# Fitting a minibinder to 6-carboxy-5,6,7,8-tetrahydropterin synthase

The site on this Bacteroidota enzyme, 6-carboxy-5,6,7,8-tetrahydropterin synthase, posed a problem of mixed chemistry. Hydrophobic side chains lay among charged groups and exposed backbone, so a binder had to cover the former without stranding the latter. All structures and binding effects here were computed, not measured.

Target sequence: MKTVRITKEINFEMAHALYGHDGPCKDIHGHSYKLTVTLRGKPIDDSASPKFGMVMDFADLKRILKSKVTDEFDHAVLVWDQSPFAKMAQDPLYGNIIPVSFQPTCENILLEIVRRVRPELPDGVELASMRLRETATSYAEWQAEDPN

Starting binder sequence: GKSFVEIAEKELKKLAEKAKKAIRENDMDEKDFKKLLMEFHEDSIVKIQKRLREMKDPKEEEKFMDKVTKAFKKLVKELKEEYKKKRRRRNFR

A model of the two together, with the target as the first chain:
């Protein structure tokens, strides 16, 4: 019985404001993010299972990514909840400001997504890696083998 | 001179008028409008942050944020109403 990796990619639009950043004002901007999620596990070996032969159904993974990531983050502007911008949060309908408990860098957004998604995976399925691409040339990556 | 609140409110109103013009002049679907609102939020934060960096007194900063946040939220509501009005006019044609 062999371990296999499976990968799903999703895209979403998100902006972030970095409080206390010493760069130019134009560093506050939106991006077309690509999230790449790689799982590992053994294909289900029960022929009576409706998921026979899968590590995990991609439709179930899609549902988790929607509920834990894109439902909140797509078309949102993330701000640190200790920044003065947190007061600007209002009705979540259309173009919403979302206060978060971390400075919303690509790295910290990625770590929050890992934190949300990992517990949702079925027994026997491991999150192997995750990548959050911010631009055509830059991304952050988390790998399960890296030390805590 | 002008107060930091007056400067920021004028800048936010200018951003809102640009956004309203885009709504009136374009046939926006819901995805287009969500993107326009996201950009308005982002641009508004840029303007507000610039004014905050010029202040030295935390009490002045708090007062500023209270006033400009109220103005910002009113403008967001106006943008949503402009979009709804444009959508209703199209539907009744």
């Amino acid at each position: 019985m062999k371990t296999v990796r499976i990968t799903k990619e999703i895209n979403f639009e998100m902006a972030h404001a970095l409080y206390g950043h010493d760069g130019p004002c134009k560093d506050i901007h939106g991006h077309s993010y690509k999230l790449t999620v790689t799982l590992r596990g053994k294909p289900i070996d029960d022929s009576a299972s409706p998921k026979f032969g899968m590590v995990m159904d991609f439709a179930d993974l899609k549902r988790i990514l929607k509920s834990k990531v894109t439902d909140e983050f797509d078309h949102a502007v993330l701000v640190w909840d200790q920044s003065p911008f947190a007061k600007m949060a209002q009705d979540p309908l259309y173009g919403n400001i979302i206060p978060v408990s971390f400075q919303p860098t690509c790295e910290n957004i990625l770590l929050e997504i890992v934190r949300r998604v990992r517990p949702e995976l079925p027994d026997g399925v491991e999150l192997a890696s995750m990548r959050l691409r911010e631009t055509a040339t830059s991304y952050a990556e988390w790998q399960a083998e890296d030390p805590n | 001179g002008k107060s930091f609140v007056e400067i920021a409110e004028k800048e936010l109103k200018k951003l809102a008028e640009k956004a309203k013009k885009a709504i009136r002049e374009n046939d926006m679907d819901e995805k287009d409008f969500k993107k326009l609102l996201m950009e308005f939020h982002e641009d508004s934060i840029v303007k507000i942050q610039k004014r905050l960096r010029e202040m030295k007194d935390p009490k002045e900063e708090e007062k500023f944020m209270d006033k400009v946040t109220k103005a910002f939220k009113k403008l967001v509501k106006e943008l949503k109403e402009e979009y709804k009005k444009k959508r209703r006019r199209r539907n009744f044609r």

The 93-residue binder met the target through its second and third helices. Each candidate was compared with the parent sequence, meaning the best design so far.

## Glu in place of Lys34, Trp in place of Glu42

The first candidate carried glutamate in place of Lys34 and tryptophan in place of Glu42, and it appeared in the model to impair binding. On helix 2, Lys34 had rested against target His75, while Glu42 had touched target Ala15, Ile28 and His29 and hydrogen-bonded to the backbone of His29 and Gly30. The binder now sat differently, with Glu34 making no stable contact and Trp42 reaching only Ile28. Neither mutation was kept.

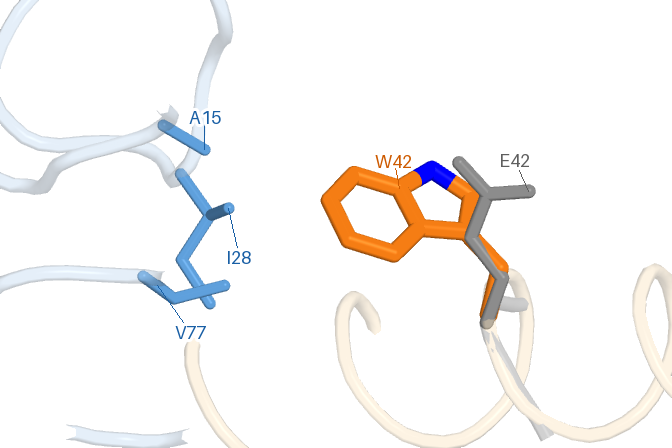
Tryptophan in place of Glu42 near target Ala15, Ile28 and Val77, with the old binder overlaid on the new pose (old side chain gray, new orange, target blue). Dashes in these pictures mark polar contacts in a single prediction; only those that persist from model to model count as bonds in the text.

## Asn in place of Met38, Ser in place of Phe72

Our model estimated that asparagine in place of Met38 with serine in place of Phe72 greatly diminished binding. Met38 had lain across target Glu13, Met14, Ala15 and His75, and Phe72, on helix 3, had covered target Met88 and Ile97. No reliable complex emerged, plausibly because small polar groups had replaced two hydrophobic anchors. The parent stood.

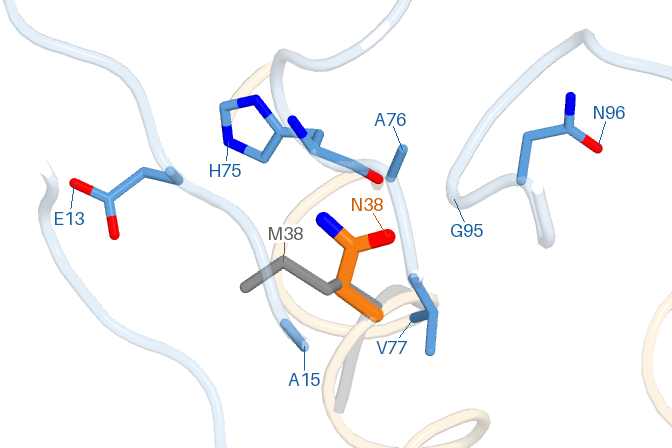
Asparagine in place of Met38, near target Glu13, Ala15 and His75.

## Tyr in place of Met38, Pro in place of Glu42

With tyrosine in place of Met38 and proline in place of Glu42, predicted affinity sank far below the parent's. The binder could not be placed with confidence, and the pair was dropped. Proline lacks a backbone amide hydrogen and may have distorted helix 2, though the rigid tyrosine could also have fitted poorly.

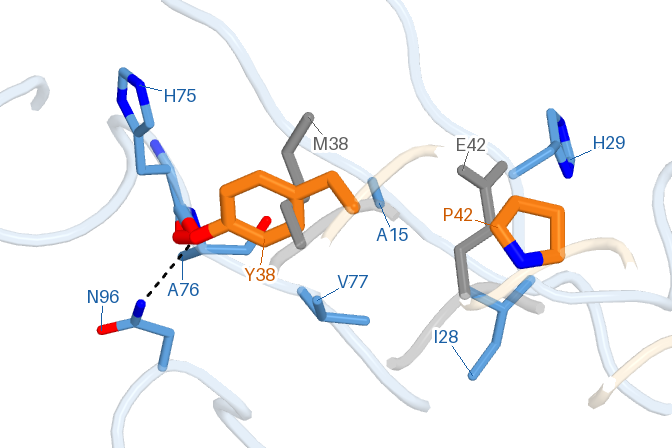
Tyrosine in place of Met38 and proline in place of Glu42, near target Ala15, Ile28 and His75.

## Val in place of Ile48

Modeled next was valine in place of Ile48, which appeared to leave binding essentially unaffected. Although a carbon shorter, valine still reached target Met88 from helix 2, and binder Ile45 gained contact with target Ile97. With no clear advantage, the mutation was not adopted.

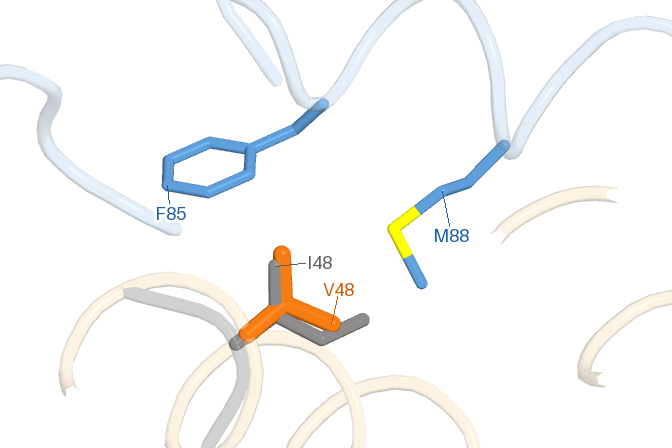
Valine in place of Ile48, near target Phe85 and Met88.

## Val in place of Ile48, Arg in place of Met65

Our model estimated that valine in place of Ile48 with arginine in place of Met65 sharply diminished binding. It found no dependable pose, and the parent stayed. Since the valine alone had been tolerated, suspicion fell on arginine. Met65 on helix 3 had covered target Pro84 and Met88, a nonpolar patch likely to be inhospitable to a charge.

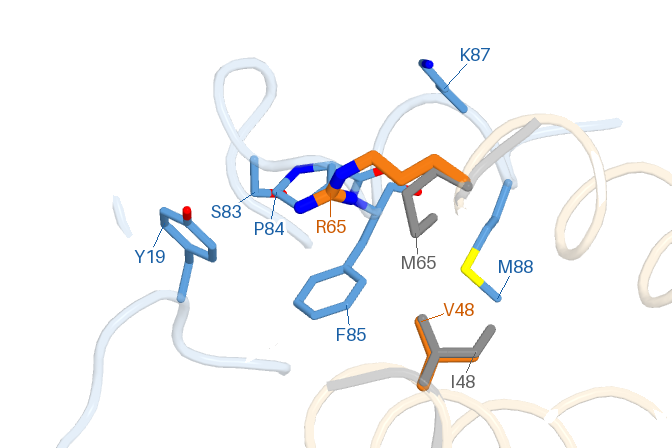
Arginine in place of Met65 and valine in place of Ile48, near target Pro84, Lys87 and Met88.

## Arg in place of Lys31, Tyr in place of Phe72

With arginine in place of Lys31 and tyrosine in place of Phe72, predicted affinity rose above the parent's. Arg31 on helix 2 only grazed target His75, as lysine had, and Tyr72 kept the ring contacts with target Met88 and Ile97. These unchanged contacts did not explain the gain. Both mutations entered the parent sequence.

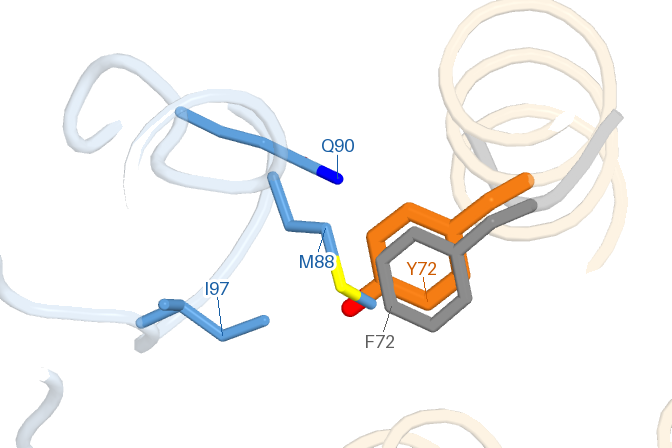
Tyrosine in place of Phe72, near target Met88, Gln90 and Ile97.

## Trp in place of Met38, Asn in place of Lys73

Tryptophan in place of Met38, modeled with asparagine in place of Lys73, appeared to impair binding. Tryptophan kept methionine's partners, added target Gly30 and Ala76, and hydrogen-bonded to the Ala76 backbone. On helix 3, Asn73 traded lysine's bond to the target Lys87 backbone for one to target Gln90. Elsewhere, some contacts formed, while binder Glu42 lost target Ile28 and binder Val76 lost Gln90. A broader footprint at position 38 had not ensured improvement, and the pair was discarded.

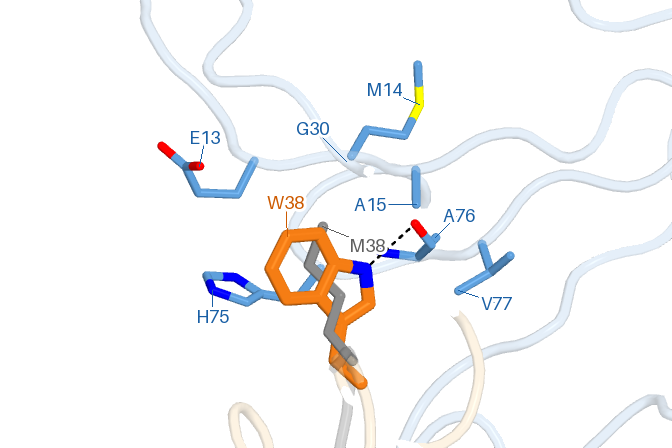
Tryptophan in place of Met38, near target Met14, Gly30, His75 and Ala76.

## Arg in place of Glu42, Gln in place of Arg53

Our model estimated that arginine in place of Glu42 with glutamine in place of Arg53 scarcely changed binding. Arg42 still lay against target Ala15 and Ile28 but lost the bond to the Gly30 backbone. Farther along helix 2, Gln53 gave up arginine's bond to the target His21 backbone. The tolerated charge reversal suggested that the carbon stem at position 42 mattered more than its tip. The parent was retained.

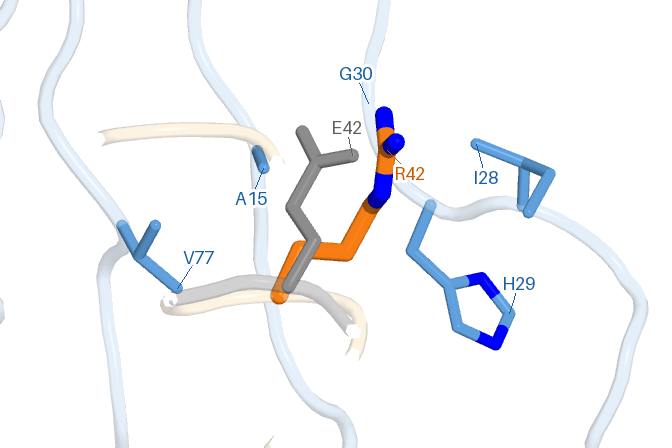
Arginine in place of Glu42, near target Ala15, Ile28 and Gly30.

## Leu in place of Glu42

With leucine in place of Glu42, predicted affinity fell far below the parent's. No credible complex formed, so glutamate stayed. Losing the bond to target Gly30 seemed an insufficient explanation, since the arginine candidate had lost it too. Leucine's branched shape may have fitted poorly beside target Ala15 and Ile28.

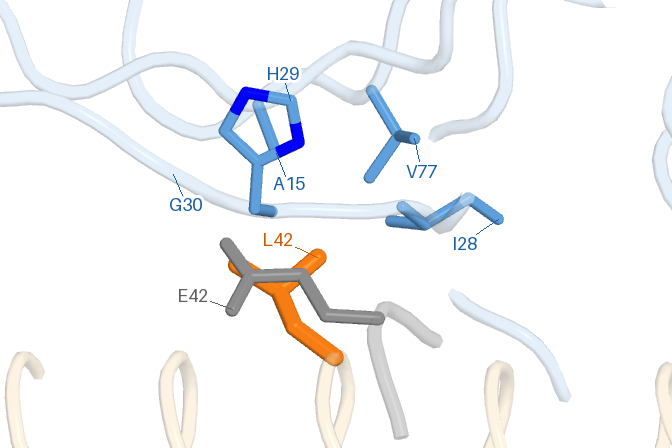
Leucine in place of Glu42, near target Ala15, Ile28 and Gly30.

## Thr in place of Lys35, Ala in place of Val76

Modeled here were threonine in place of Lys35 and alanine in place of Val76, which appeared to enhance binding. Lysine had only brushed target His75 from helix 2, whereas threonine hydrogen-bonded to it. The smaller Ala76 largely withdrew from target Gln90, while binder Met65 and Thr69 gained contact with target Lys87 and Met88, respectively. Either the new bond or a closer seating of helix 3 could have helped. Both mutations were carried forward.

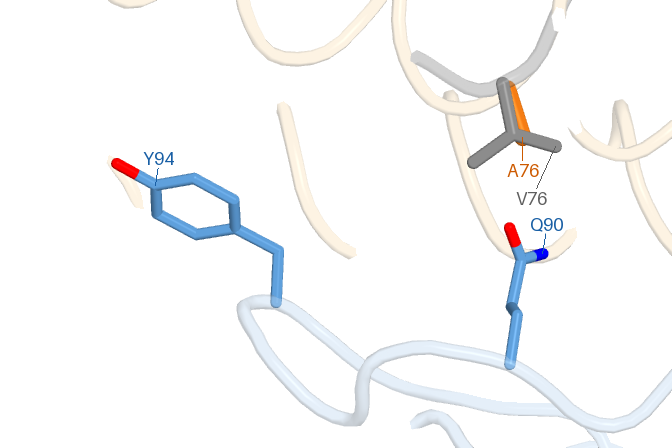
Alanine in place of Val76, near target Gln90 and Tyr94.

## Met in place of Glu42

Our model estimated that methionine in place of Glu42 boosted binding. Methionine gave up the hydrogen bond to target Gly30 but nestled against it, retained target Ala15 and Ile28, and reached target Val77. Binder Leu52 also gained target Phe85, while binder Met65 lost target Lys87. Unbranched like glutamate and arginine, methionine probably fitted where leucine had not, and it could be buried without the cost of desolvating a charge. It joined the parent sequence.

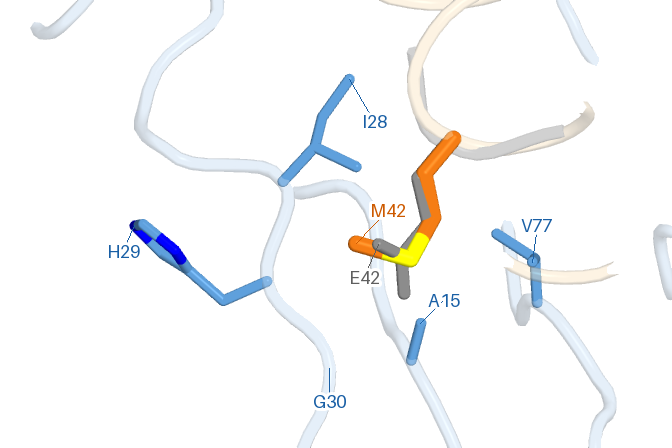
Methionine in place of Glu42, near target Ala15, Ile28, Gly30 and Val77.

## Val in place of Ile48, Ala in place of Gln49

With valine in place of Ile48 and alanine in place of Gln49, predicted affinity dropped far below the parent's. Both original helix 2 residues had touched target Phe85, and Ile48 had also met target Met88. Shortening them together may have left this patch uncovered, although valine had been tolerated in an earlier parent. The candidate lacked a trustworthy pose and was set aside.

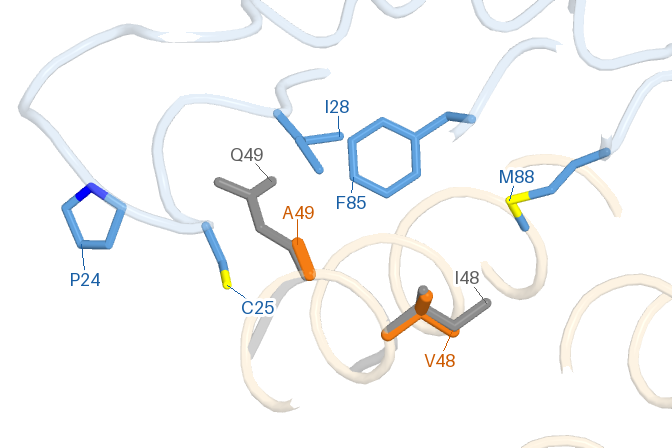
Alanine in place of Gln49 and valine in place of Ile48, near target Phe85 and Met88.

## Ile in place of Gln49, Phe in place of Glu62

Isoleucine in place of Gln49, modeled with phenylalanine in place of Glu62, appeared to impair binding. Ile49 kept target Phe85 and added target Cys25. On helix 3, Phe62 hardly reached target Lys87, just like the glutamate. The contacts did not explain the decline, though removing a negative charge near that lysine may have contributed. Neither mutation was kept.

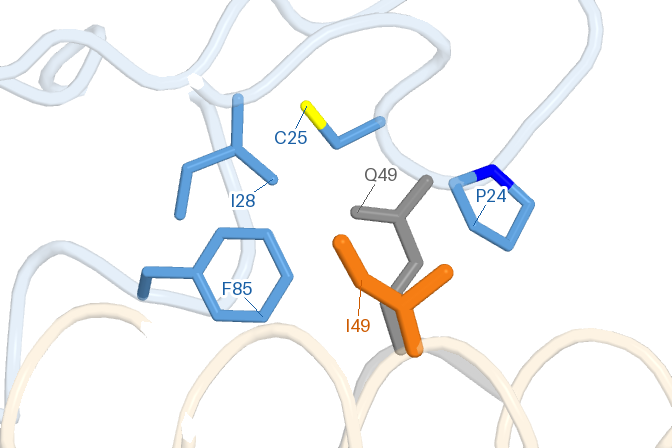
Isoleucine in place of Gln49, near target Cys25 and Phe85.

## Asn in place of His41

Our model estimated that asparagine in place of His41 made little difference to binding. The smaller helix 2 residue kept target Ile97 but lost target Asn96, suggesting that the latter contact contributed little. Histidine remained in the parent.

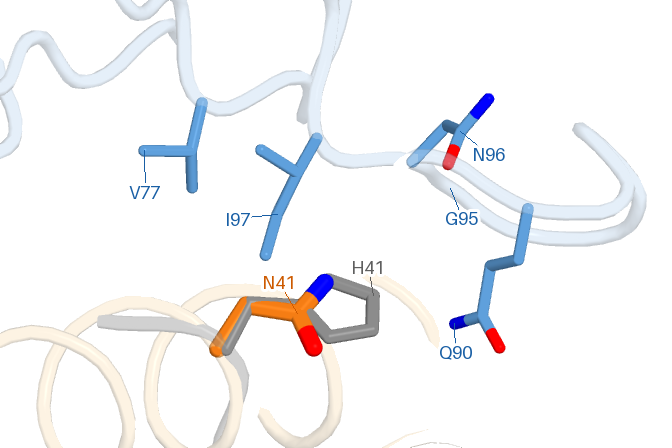
Asparagine in place of His41, near target Asn96 and Ile97.

## Ala in place of Gln49, Phe in place of Tyr72

With alanine in place of Gln49 and phenylalanine in place of Tyr72, predicted affinity sank far below the parent's. By now, Tyr72 both covered target Met88 and Ile97 and hydrogen-bonded to target Gln90. The candidate adopted another pose, with Phe72 displaced to target Leu93 and Tyr94, and Ala49 against target Ile28, Phe85 and Met88. It was discarded.

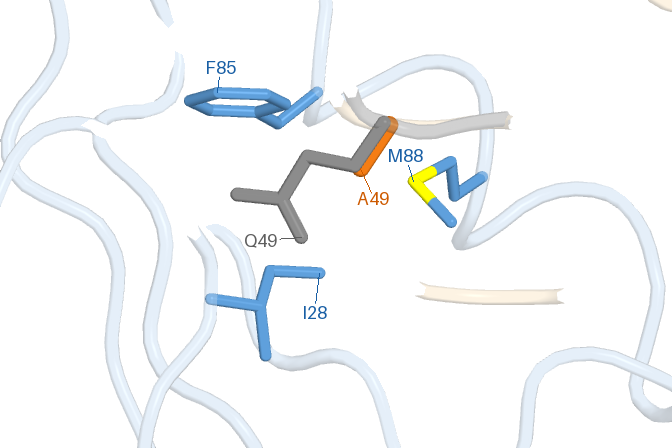
Alanine in place of Gln49 near target Ile28, Phe85 and Met88, with the old binder overlaid on the new pose.

## Phe in place of Tyr72

Modeled alone, phenylalanine in place of Tyr72 appeared to impair binding severely. Removing just the hydroxyl left no convincing pose, which implied that its bond to target Gln90 helped position this parent. The starting design had docked with phenylalanine, so the dependence probably reflected the other mutations acquired since. Tyrosine stayed.

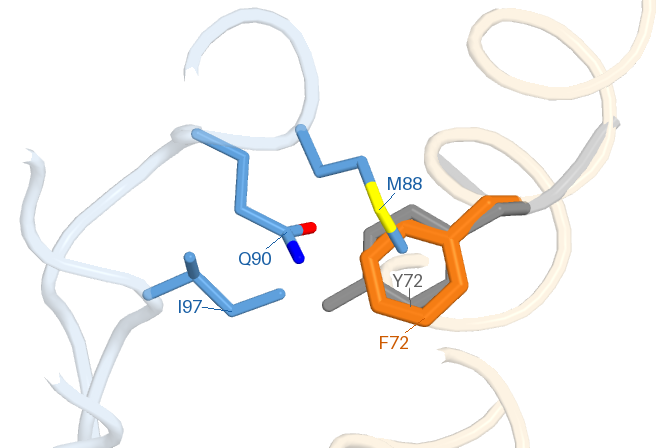
Phenylalanine in place of Tyr72, near target Met88, Gln90 and Ile97.

## Glu in place of Met42, Lys in place of Gln49

Our model estimated that glutamate in place of Met42 with lysine in place of Gln49 greatly diminished binding. Charges replaced neutral residues that had lain against target Val77 and Phe85, respectively, and no reliable complex resulted. Earlier parents had docked with Glu42, so lysine may have added to the damage. The parent was unchanged.

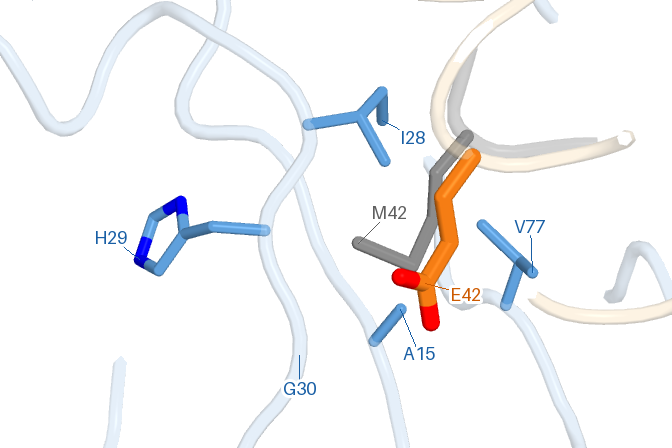
Glutamate in place of Met42, near target Ala15, Ile28 and Val77.

## Gln in place of Glu30, Lys in place of Ala76

With glutamine in place of Glu30 and lysine in place of Ala76, predicted affinity fell far below the parent's. Glu30 on helix 2 had leaned on target Tyr94, while Ala76 had sat just within reach of target Gln90. The long lysine may have crowded that gap, but without a dependable pose the cause remained uncertain. Both mutations were dropped.

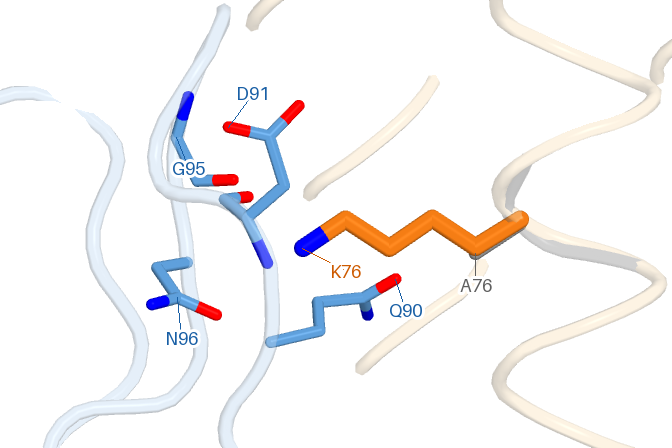
Lysine in place of Ala76, near target Gln90, Asp91 and Asn96.

## The resulting design

The best design carried arginine in place of Lys31, threonine in place of Lys35, methionine in place of Glu42, tyrosine in place of Phe72 and alanine in place of Val76. It was predicted to bind far better than the starting design, with a confidently modeled interface.

Final binder sequence: GKSFVEIAEKELKKLAEKAKKAIRENDMDERDFKTLLMEFHMDSIVKIQKRLREMKDPKEEEKFMDKVTKAYKKLAKELKEEYKKKRRRRNFR

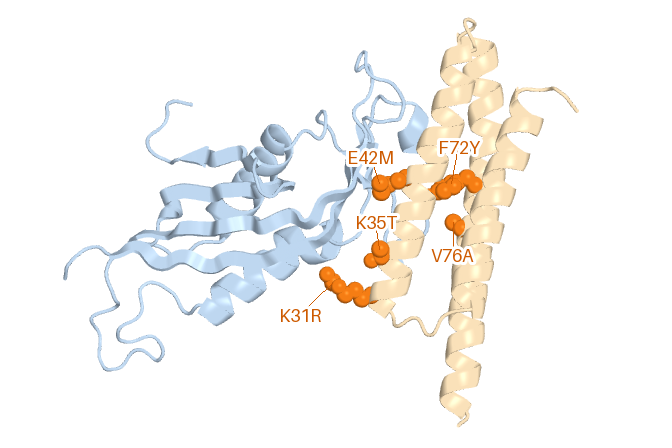
The whole final complex, with the target pale blue, the binder pale orange and the side chains that differ from the start as orange spheres.

## What this target wanted from a binder

The predictions favored a hydrophobic core with hydrogen bonds around it. The clearest preferences were at binder position 42, for a flexible, unbranched methionine reaching target Ile28 and Val77, and at position 72, for a tyrosine covering target Met88 and Ile97 while bonding to Gln90. Binder Met38 lay over target Met14, Ala15 and His75, while binder Ile45, Ile48, Gln49, Leu52 and Met65 covered the patch formed by target Pro84, Phe85 and Met88.

At the rim, the favored design paired binder Thr35 with target His75 and kept position 76 small, although these mutations were only tested together. Binder Asp66 and Lys80 formed salt bridges with target Lys87 and Asp91, respectively, and binder Lys73 bonded to the target backbone. Positions 41 and 48 each tolerated a slightly smaller residue.

The predictions argued against leucine at 42, loss of the Tyr72 hydroxyl and, probably, a charge at 65. They also disfavored every candidate that replaced Met38 or Gln49, or put proline or tryptophan at 42 or lysine at 76, though each of those carried a second mutation that could have shared the blame.